A binder aimed at an exposed β-sheet faces two chemical tasks: covering oily side chains on the sheet's face and pairing with polar backbone groups along its edges. The site on this archaeal Lrp/AsnC family transcriptional regulator posed both, with charged loops alongside.

Target sequence: MVHAFILISVRSGIEKNVVSKIKDIHGVLAVHEIFGEWDIISEVDVDSITALDRFVSERLRIIEGVRMTSTLIVKK

Starting nanobody (VHH) sequence: QVQLQESGGGLVQPGGSLRLSCAASGDISSSDFLGWYRQSPGKQRELVATILSSGNPFHVYSVKGRFTISRENAKNAWYLQMNSLKPEDTGVYYCHALDDDGDESWGQGTQVTVSS

Computed backbone of the complex, before any changes:
């Protein structure tokens, strides 16, 4: 299992919509709207580094209006 | 793995202020992620604020404009300034650190109670 935090930047005005789309995806432990340089933070548990990369590329970055992501991996 | 100790919790009236401190037993300058979480009665522990090694802070929307996280690497410490406190802010506050090797540490928690 890989535990990670993902910082997400989105187009202005769609933060709640993006949070809503993420929160029900398998492996998502928590998702919050934040303010500052980044707009959303998500905490996830997935099976592997490969699964984490697929989650970011196939589930997050395909959402309309997601601009950037940054991943912070927790060592267990 | 560093050991973390919170201080500064207590009982305050609505609208009051508290300053939480987290002291680490070792060097935190390489920590990618320093934060504060809270656990309200009957709920799961949730993120409140985090500050990156770059010095960039992030706060959850529910505390925007009221709480401010800061870090002081020279003292191996970081802080949560909590202003305009509300009853909903009541809970146990935990400090959290994640270093650049991915090692995670948690404090024991400090109680914050906002009640008239």
């Amino acid at each position: 299992m890989v535990h990670a935090f993902i910082l997400i930047s989105v187009r202005s005005g769609i933060e709640k919509n993006v949070v809503s789309k993420i929160k029900d995806i398998h492996g998502v432990l928590a998702v919050h709207e934040i303010f500052g340089e980044w707009d959303i933070i998500s905490e996830v548990d997935v099976d592997s580094i490969t699964a984490l990369d697929r989650f970011v590329s196939e589930r997050l970055r395909i959402i309309e209006g997601v601009r950037m992501t940054s991943t912070l991996i927790v060592k267990k | 793995q560093v050991q973390l100790q919170e201080s500064g919790g207590g009982l305050v009236q609505p609208g009051g202020s508290l300053r939480l401190s987290c002291a680490a037993s070792g060097d935190i300058s390489s920590s990618d992620f320093l934060g504060w979480y809270r656990q309200s009665p009957g709920k799961q522990r949730e993120l409140v604020a985090t500050i990156l090694s770059s010095g960039n802070p992030f706060h959850v929307y529910s505390v925007k404009g009221r709480f401010t996280i800061s870090r002081e690497n020279a003292k191996n410490a970081w802080y949560l300034q909590m202003n305009s406190l509300k009853p909903e802010d009541t809970g146990v506050y935990y400090c959290h650190a994640l270093d650049d090797d991915g090692d995670e540490s948690w404090g024991q928690g400090t109680q914050v109670t906002v009640s008239s």

All structures and binding effects here were computed, and none was tested experimentally. Numbering runs sequentially along each chain rather than by an antibody scheme.

The target presented a hydrophobic face of Phe5, Leu7, Ile41 and Leu72, beside a strand and loop running from His32 to Trp38. The nanobody's His59 and Tyr61 made backbone hydrogen bonds to that strand, while its third complementarity-determining region (CDR3) lay against the target's Val74 and Lys75. Each step applied one or two swaps to the current lead, meaning the best design so far.

## Step 1: F33P and P57I

In the binder's CDR1, Phe33 rested on the target's Phe5, Ile41 and Leu72, while Pro57 in CDR2 grazed target Phe35. The predicted consequence of F33P with P57I was weakened binding. No reliable pose emerged. Losing the aromatic ring or relocating a rigid proline could have been responsible, and neither swap was kept.

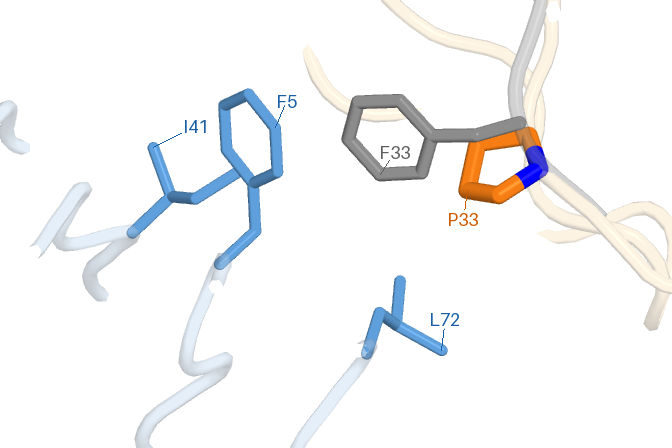
F33P is laid onto the earlier pose, with the old side chain gray, the new one orange, and target Phe5, Ile41 and Leu72 blue. Each close-up shows one of several predicted models, with close polar atoms joined by dashes; a bond that most other predictions lack is treated as absent in the text.

## Step 2: F33N

F33N put a small amide in place of the same ring over target Phe5, Ile41 and Leu72. The computed binding verdict was unfavorable. The variant could not be placed with confidence and was dropped. A short polar side chain was probably a poor cover for this oily patch.

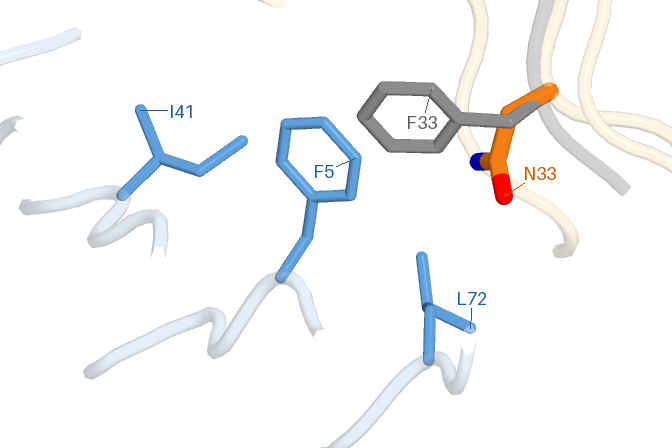
F33N is overlaid on the earlier pose beside target Phe5, Ile41 and Leu72.

## Step 3: L52S

Leu52 in CDR2, which only brushed target Leu7, became serine. L52S is best thought of as a predicted downgrade to binding. No dependable pose was found, and leucine stayed. So faint a contact hardly explained the loss, though leucine may have sheltered neighboring hydrophobic groups.

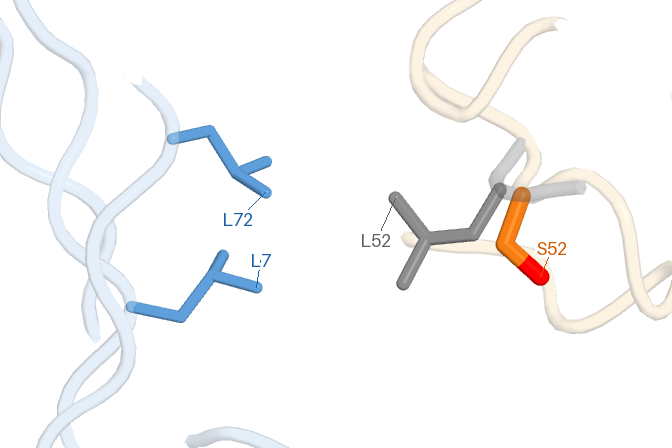
L52S is overlaid on the earlier pose near target Leu7 and Leu72.

## Step 4: D100S

Asp100 in CDR3 had no lasting contact with the target. Following D100S, the nanobody was predicted to bind about as strongly as before. Serine found no partner either, suggesting that the charge mattered little here. The starting design remained the current lead.

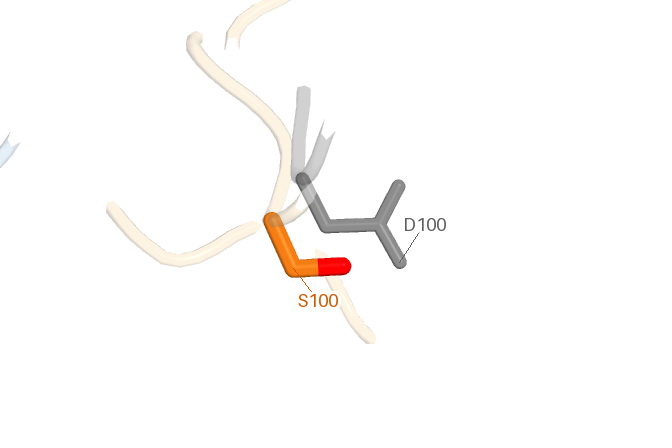
D100S is shown with no target residue close enough to draw.

## Step 5: F58L and D100S

Phe58 in CDR2 lay against target Ile34, Glu37 and Trp38, while binder Asp100 had no steady partner. The modeled consequence of F58L with D100S was greatly strengthened binding.

Leu58 retained Ile34 and Trp38 and met target Gly36 in place of Glu37. Elsewhere, binder Asp32 gained contact with target Leu72, and binder Phe33 with target Leu7. Ser100 still made no steady contact and had been neutral alone, so F58L probably drove the gain. Leucine may have fitted the loop better than a broad ring, letting CDR1 settle closer. Both swaps entered the current lead.

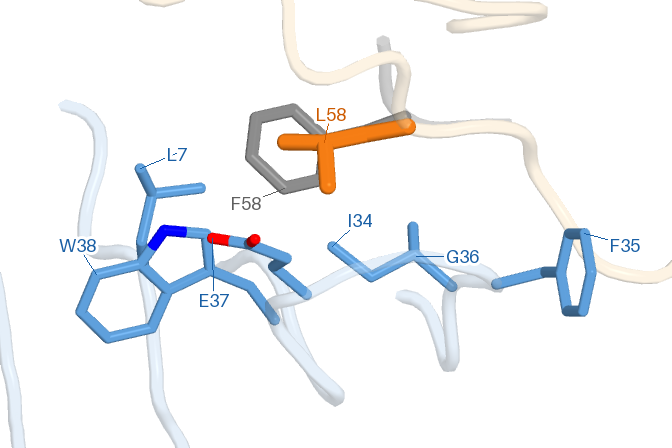
F58L is shown among target Leu7, Ile34, Phe35, Gly36, Glu37 and Trp38.

## Step 6: F33L and L58F

F33L replaced the ring on target Phe5, Leu7, Ile41 and Leu72, while L58F restored phenylalanine where leucine touched target Ile34, Gly36 and Trp38. For this pair, the predicted verdict was unfavorable.

Leu33 reached only Phe5 and Leu72, Phe58 added target Glu37, and the binder's framework Leu47 shifted from target Ile41 to His32. Undoing F58L could have accounted for the decline, leaving the effect of Leu33 uncertain. Both swaps were discarded.

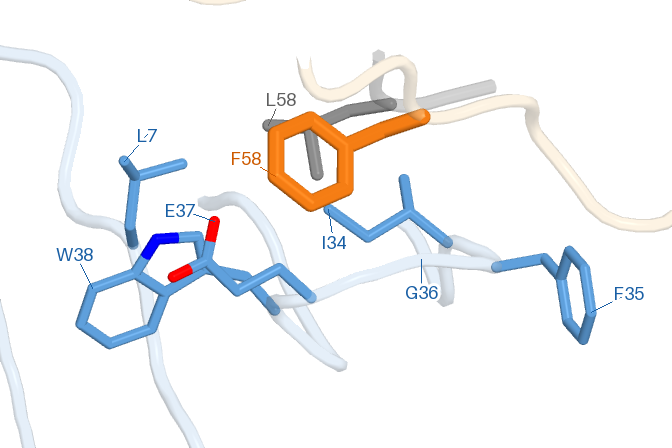
L58F is shown with target Leu7 and the stretch from Ile34 to Trp38.

## Step 7: N56P and L58T

In CDR2, Asn56 touched and hydrogen-bonded to target Glu37, and Leu58 sat against target Ile34, Gly36 and Trp38. N56P with L58T amounted to a large downgrade in predicted binding.

Pro56 still touched Glu37 but had no hydrogen bond to donate, and Thr58 held only Ile34. Binder Phe33 also lost target Leu7, and binder Leu98 lost target Phe5. Either swap could have loosened the interface, and neither was retained.

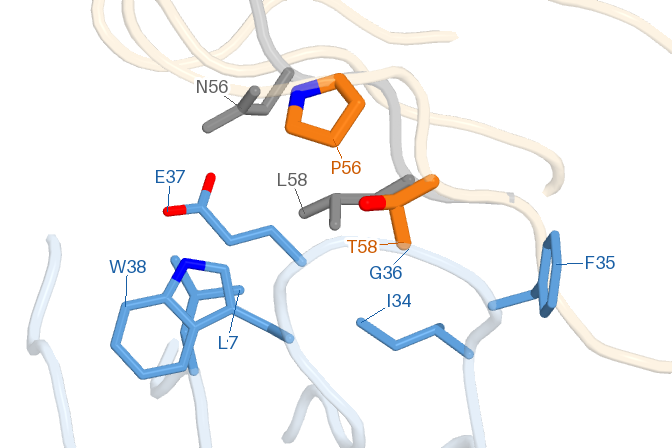
L58T and N56P are shown beside target Leu7 and Ile34 through Trp38.

## Step 8: L98V

Leu98 in CDR3 bridged target Phe5 and Val74. Following L98V, the binder was expected to hold the target about as strongly as before. Val98 touched target Leu72 instead, so one hydrophobic contact may have made up for the others. The current lead kept leucine.

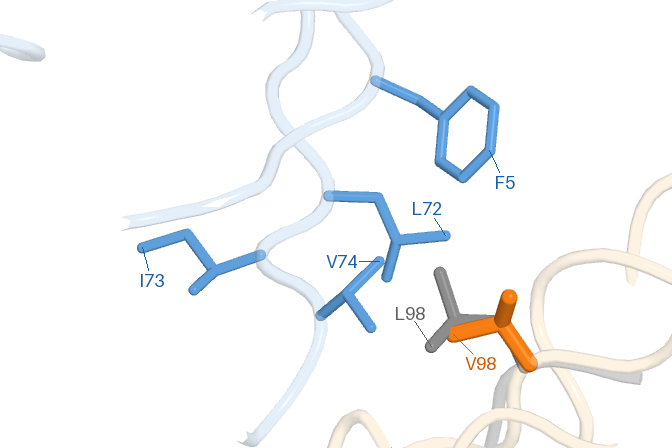
L98V is shown near target Phe5, Leu72, Ile73 and Val74.

## Step 9: F33Y and L58I

F33Y added a hydroxyl to the ring on target Phe5, Leu7, Ile41 and Leu72. L58I moved the branch point of the side chain against target Ile34, Gly36 and Trp38. Their computed consequence was severely weakened binding, with no trustworthy pose. A buried hydroxyl or awkward branching might have been at fault, but the effects could not be separated. Both were dropped.

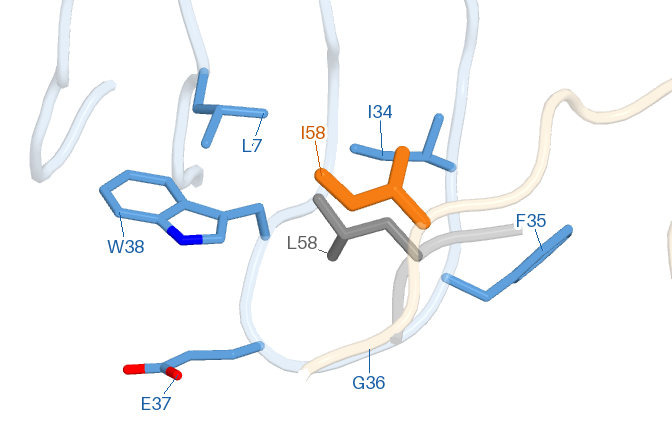
L58I is shown with target Leu7 and Ile34 through Trp38.

## Step 10: D32T

Asp32 in CDR1 leaned on target Leu72. For D32T, the modeled binding verdict was neutral. Threonine made the same contact, which apparently needed no negative charge. The current lead was unchanged.

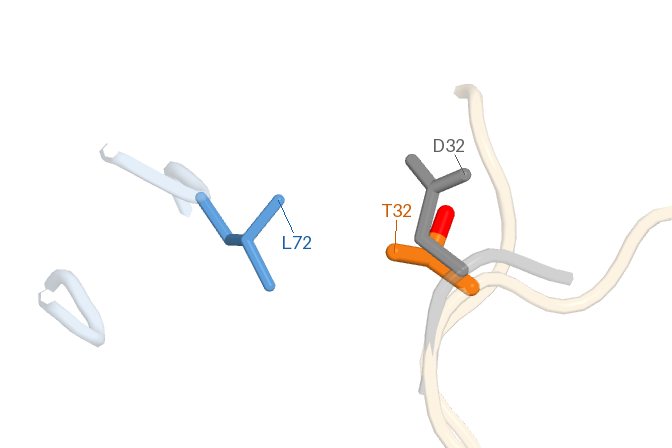
D32T is shown next to target Leu72.

## Step 11: D32S and N56T

Binder Asp32, on target Leu72, became serine, and binder Asn56, hydrogen-bonded to target Glu37, became threonine. D32S with N56T counted as a predicted downgrade. Ser32 still touched Leu72, and Thr56 kept both the packing and the hydrogen bond with Glu37, so the contacts did not explain the decline. Neither swap went forward.

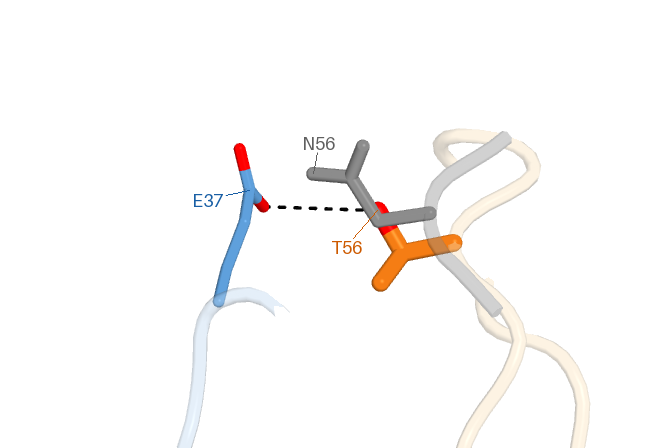
N56T is shown next to target Glu37.

## Step 12: G102D

Gly102 in CDR3 shared a backbone hydrogen bond with target Lys75. Following G102D, the nanobody was predicted to bind more weakly. Aspartate preserved the bond and even packed against the oppositely charged lysine, so the contacts gave no clear cause. The loop may have needed glycine's backbone freedom, and glycine stayed.

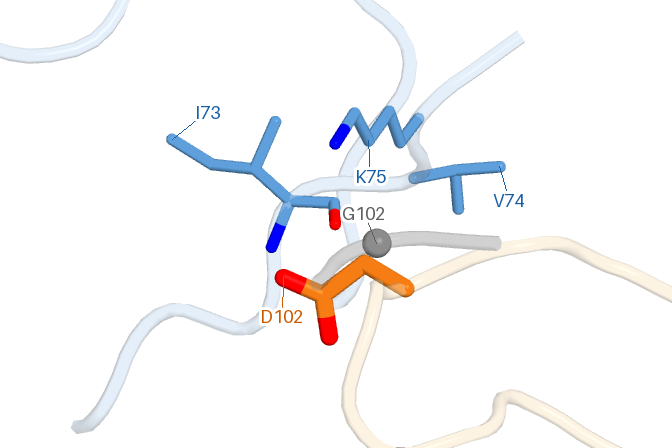
G102D is shown alongside target Ile73, Val74 and Lys75.

## Step 13: F33G

F33G removed the side chain covering target Phe5, Leu7, Ile41 and Leu72. The predicted consequence was much weaker binding. No convincing complex emerged, and the swap was rejected. Glycine presumably left the hydrophobic patch uncovered and may also have made CDR1 more mobile.

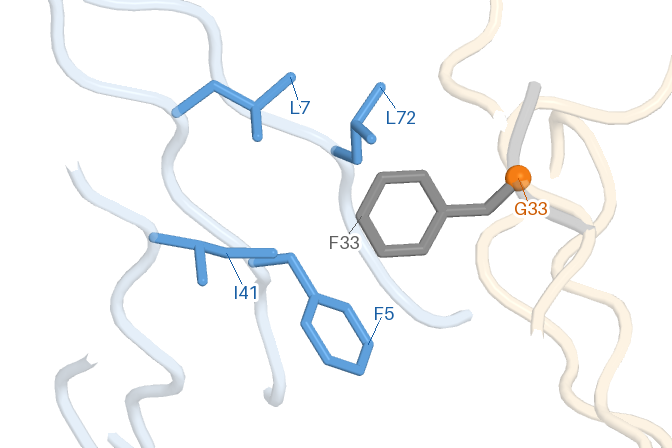
F33G is overlaid on the earlier pose with target Phe5, Leu7, Ile41 and Leu72.

## Step 14: F33K

F33K replaced the ring on that same patch with a long chain ending in a positive charge. Here the computed verdict was strongly unfavorable. This variant also lacked a reliable pose and was set aside. Burying a charge among nonpolar residues probably cost more than lysine's hydrocarbon stem could repay.

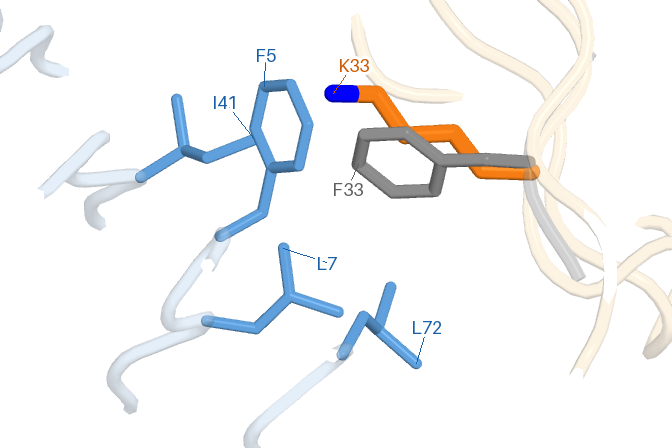
F33K is overlaid on the earlier pose with target Phe5, Leu7, Ile41 and Leu72.

## Step 15: G102I

G102I put a bulky, branched residue where the binder's glycine paired with the backbone of target Lys75. It can be read as a large downgrade to modeled binding. No pose could be trusted, and the swap was dropped. With aspartate and isoleucine both disfavored, the position seemed to need small size or flexibility.

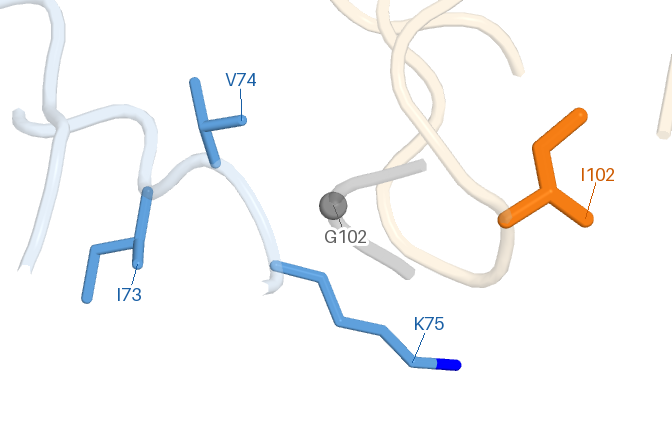
G102I is overlaid on the earlier pose beside target Ile73, Val74 and Lys75.

## Step 16: L58T

Binder Leu58, against target Ile34, Gly36 and Trp38, became threonine, this time alone. Following L58T, the binder was predicted to bind far more weakly.

Thr58 retained only Ile34, binder Phe33 lost target Leu7, and binder Asn56 no longer packed against target Glu37. This swap was thus enough for a loss like that of step 7, leaving the effect of N56P unknown. Threonine was probably too short and polar to fill the space, and leucine stayed.

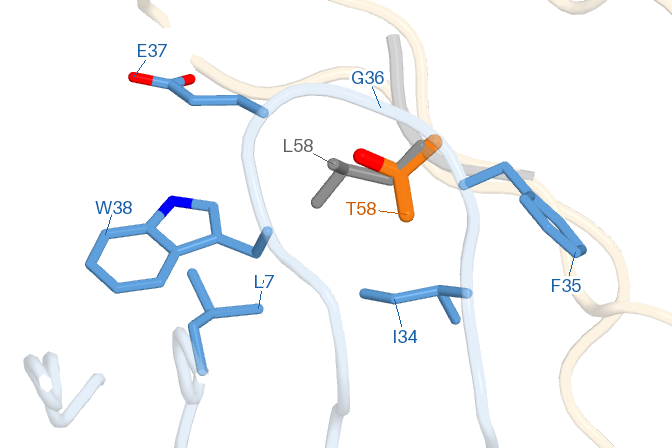
L58T is shown among target Leu7 and Ile34 through Trp38.

## Step 17: S31F

Ser31 in CDR1 made no steady contact with the target. The predicted consequence of S31F was strengthened binding. Phe31 made none either, so direct contacts did not explain the gain, although an effect on the loop's shape was possible. S31F joined the current lead.

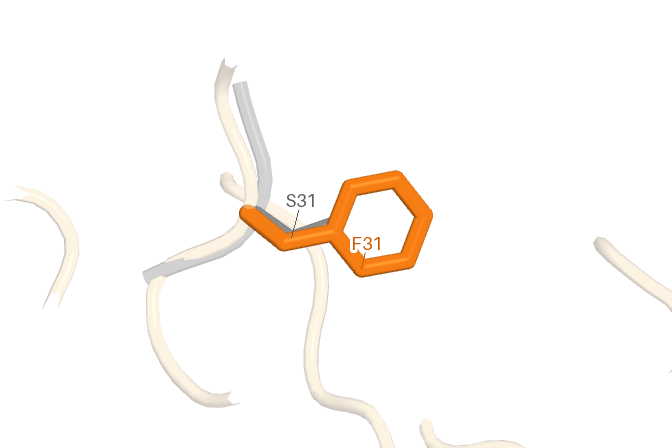
S31F is shown with no target residue near enough to draw.

## Step 18: D32H and L52M

In the current lead, Asp32 now only grazed target Leu72, while Leu52 rested on target Leu7. For D32H with L52M, the computed binding verdict was neutral. His32 packed against Leu72, and Met52 reached target Trp38 as well as Leu7. The added contact may have been offset by the cost of ordering these side chains. Neither swap was adopted.

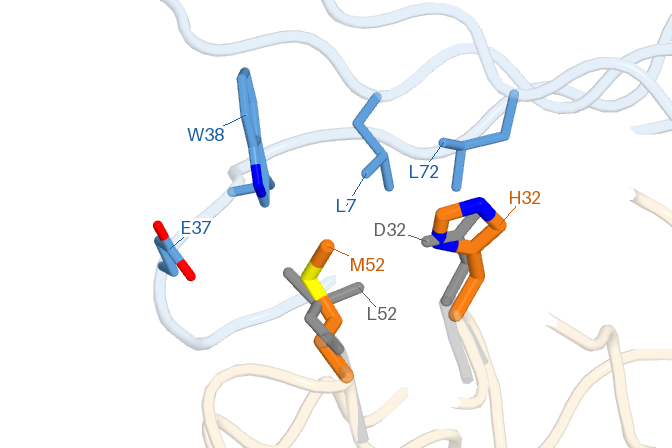
L52M and D32H are shown with target Leu7, Glu37, Trp38 and Leu72.

## Step 19: F33M

Binder Phe33, now touching target Phe5, Ile41 and Leu72, became methionine. F33M represented a predicted upgrade to binding. Met33 kept Phe5 and Leu72 but gave up Ile41. The shorter contact list did not explain the gain, but a flexible nonpolar chain may have conformed to the sheet better than a rigid ring. The swap was kept.

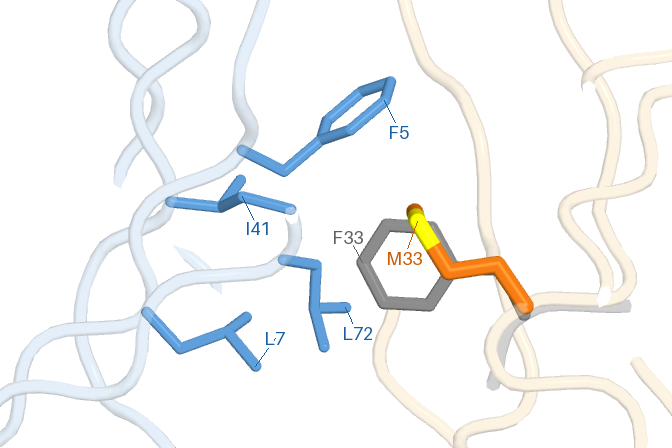
F33M is shown against target Phe5, Leu7, Ile41 and Leu72.

## The resulting design

The best design overall carried S31F, F33M, F58L and D100S. Its interface was modeled with confidence, and its predicted binding was far better than that of the starting nanobody.

Final sequence: QVQLQESGGGLVQPGGSLRLSCAASGDISSFDMLGWYRQSPGKQRELVATILSSGNPLHVYSVKGRFTISRENAKNAWYLQMNSLKPEDTGVYYCHALDSDGDESWGQGTQVTVSS

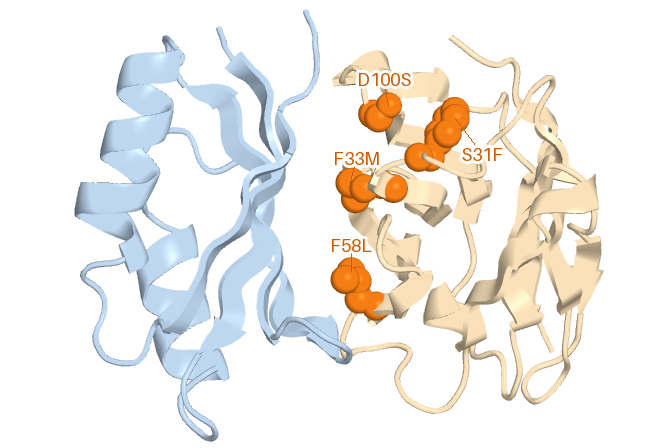
The final complex is shown with the target pale blue, the binder pale orange, and side chains that differ from the start as orange spheres.

For this target, the predictions favored nonpolar, nonaromatic anchors at binder positions 33 and 58. Methionine did best at 33, over target Phe5 and Leu72, with phenylalanine serviceable and asparagine, glycine and lysine to be avoided. Leucine did best at 58, against target Ile34 and Trp38, where threonine fell far short and phenylalanine appeared to fit less well. Proline, leucine and tyrosine at 33, and isoleucine at 58, occurred only in losing pairs and could not be judged alone.

Around these anchors, the models favored leucine over serine at 52, beside target Leu7, and glycine at 102 for backbone pairing with target Lys75. The best design also retained backbone bonds from its His59 and Tyr61 to target Phe35 and Glu33, a hydrogen bond from its Asn56 to target Glu37, and a salt bridge from its Asp103 to target Lys75, although none was probed in isolation. Binder positions 32, 98 and 100 tolerated some change, and phenylalanine at 31 helped without steady contact. Overall, the predictions favored covering the oily patches with well-fitting hydrophobic side chains, keeping polar or charged groups out of the anchor positions, and avoiding a side chain at 102.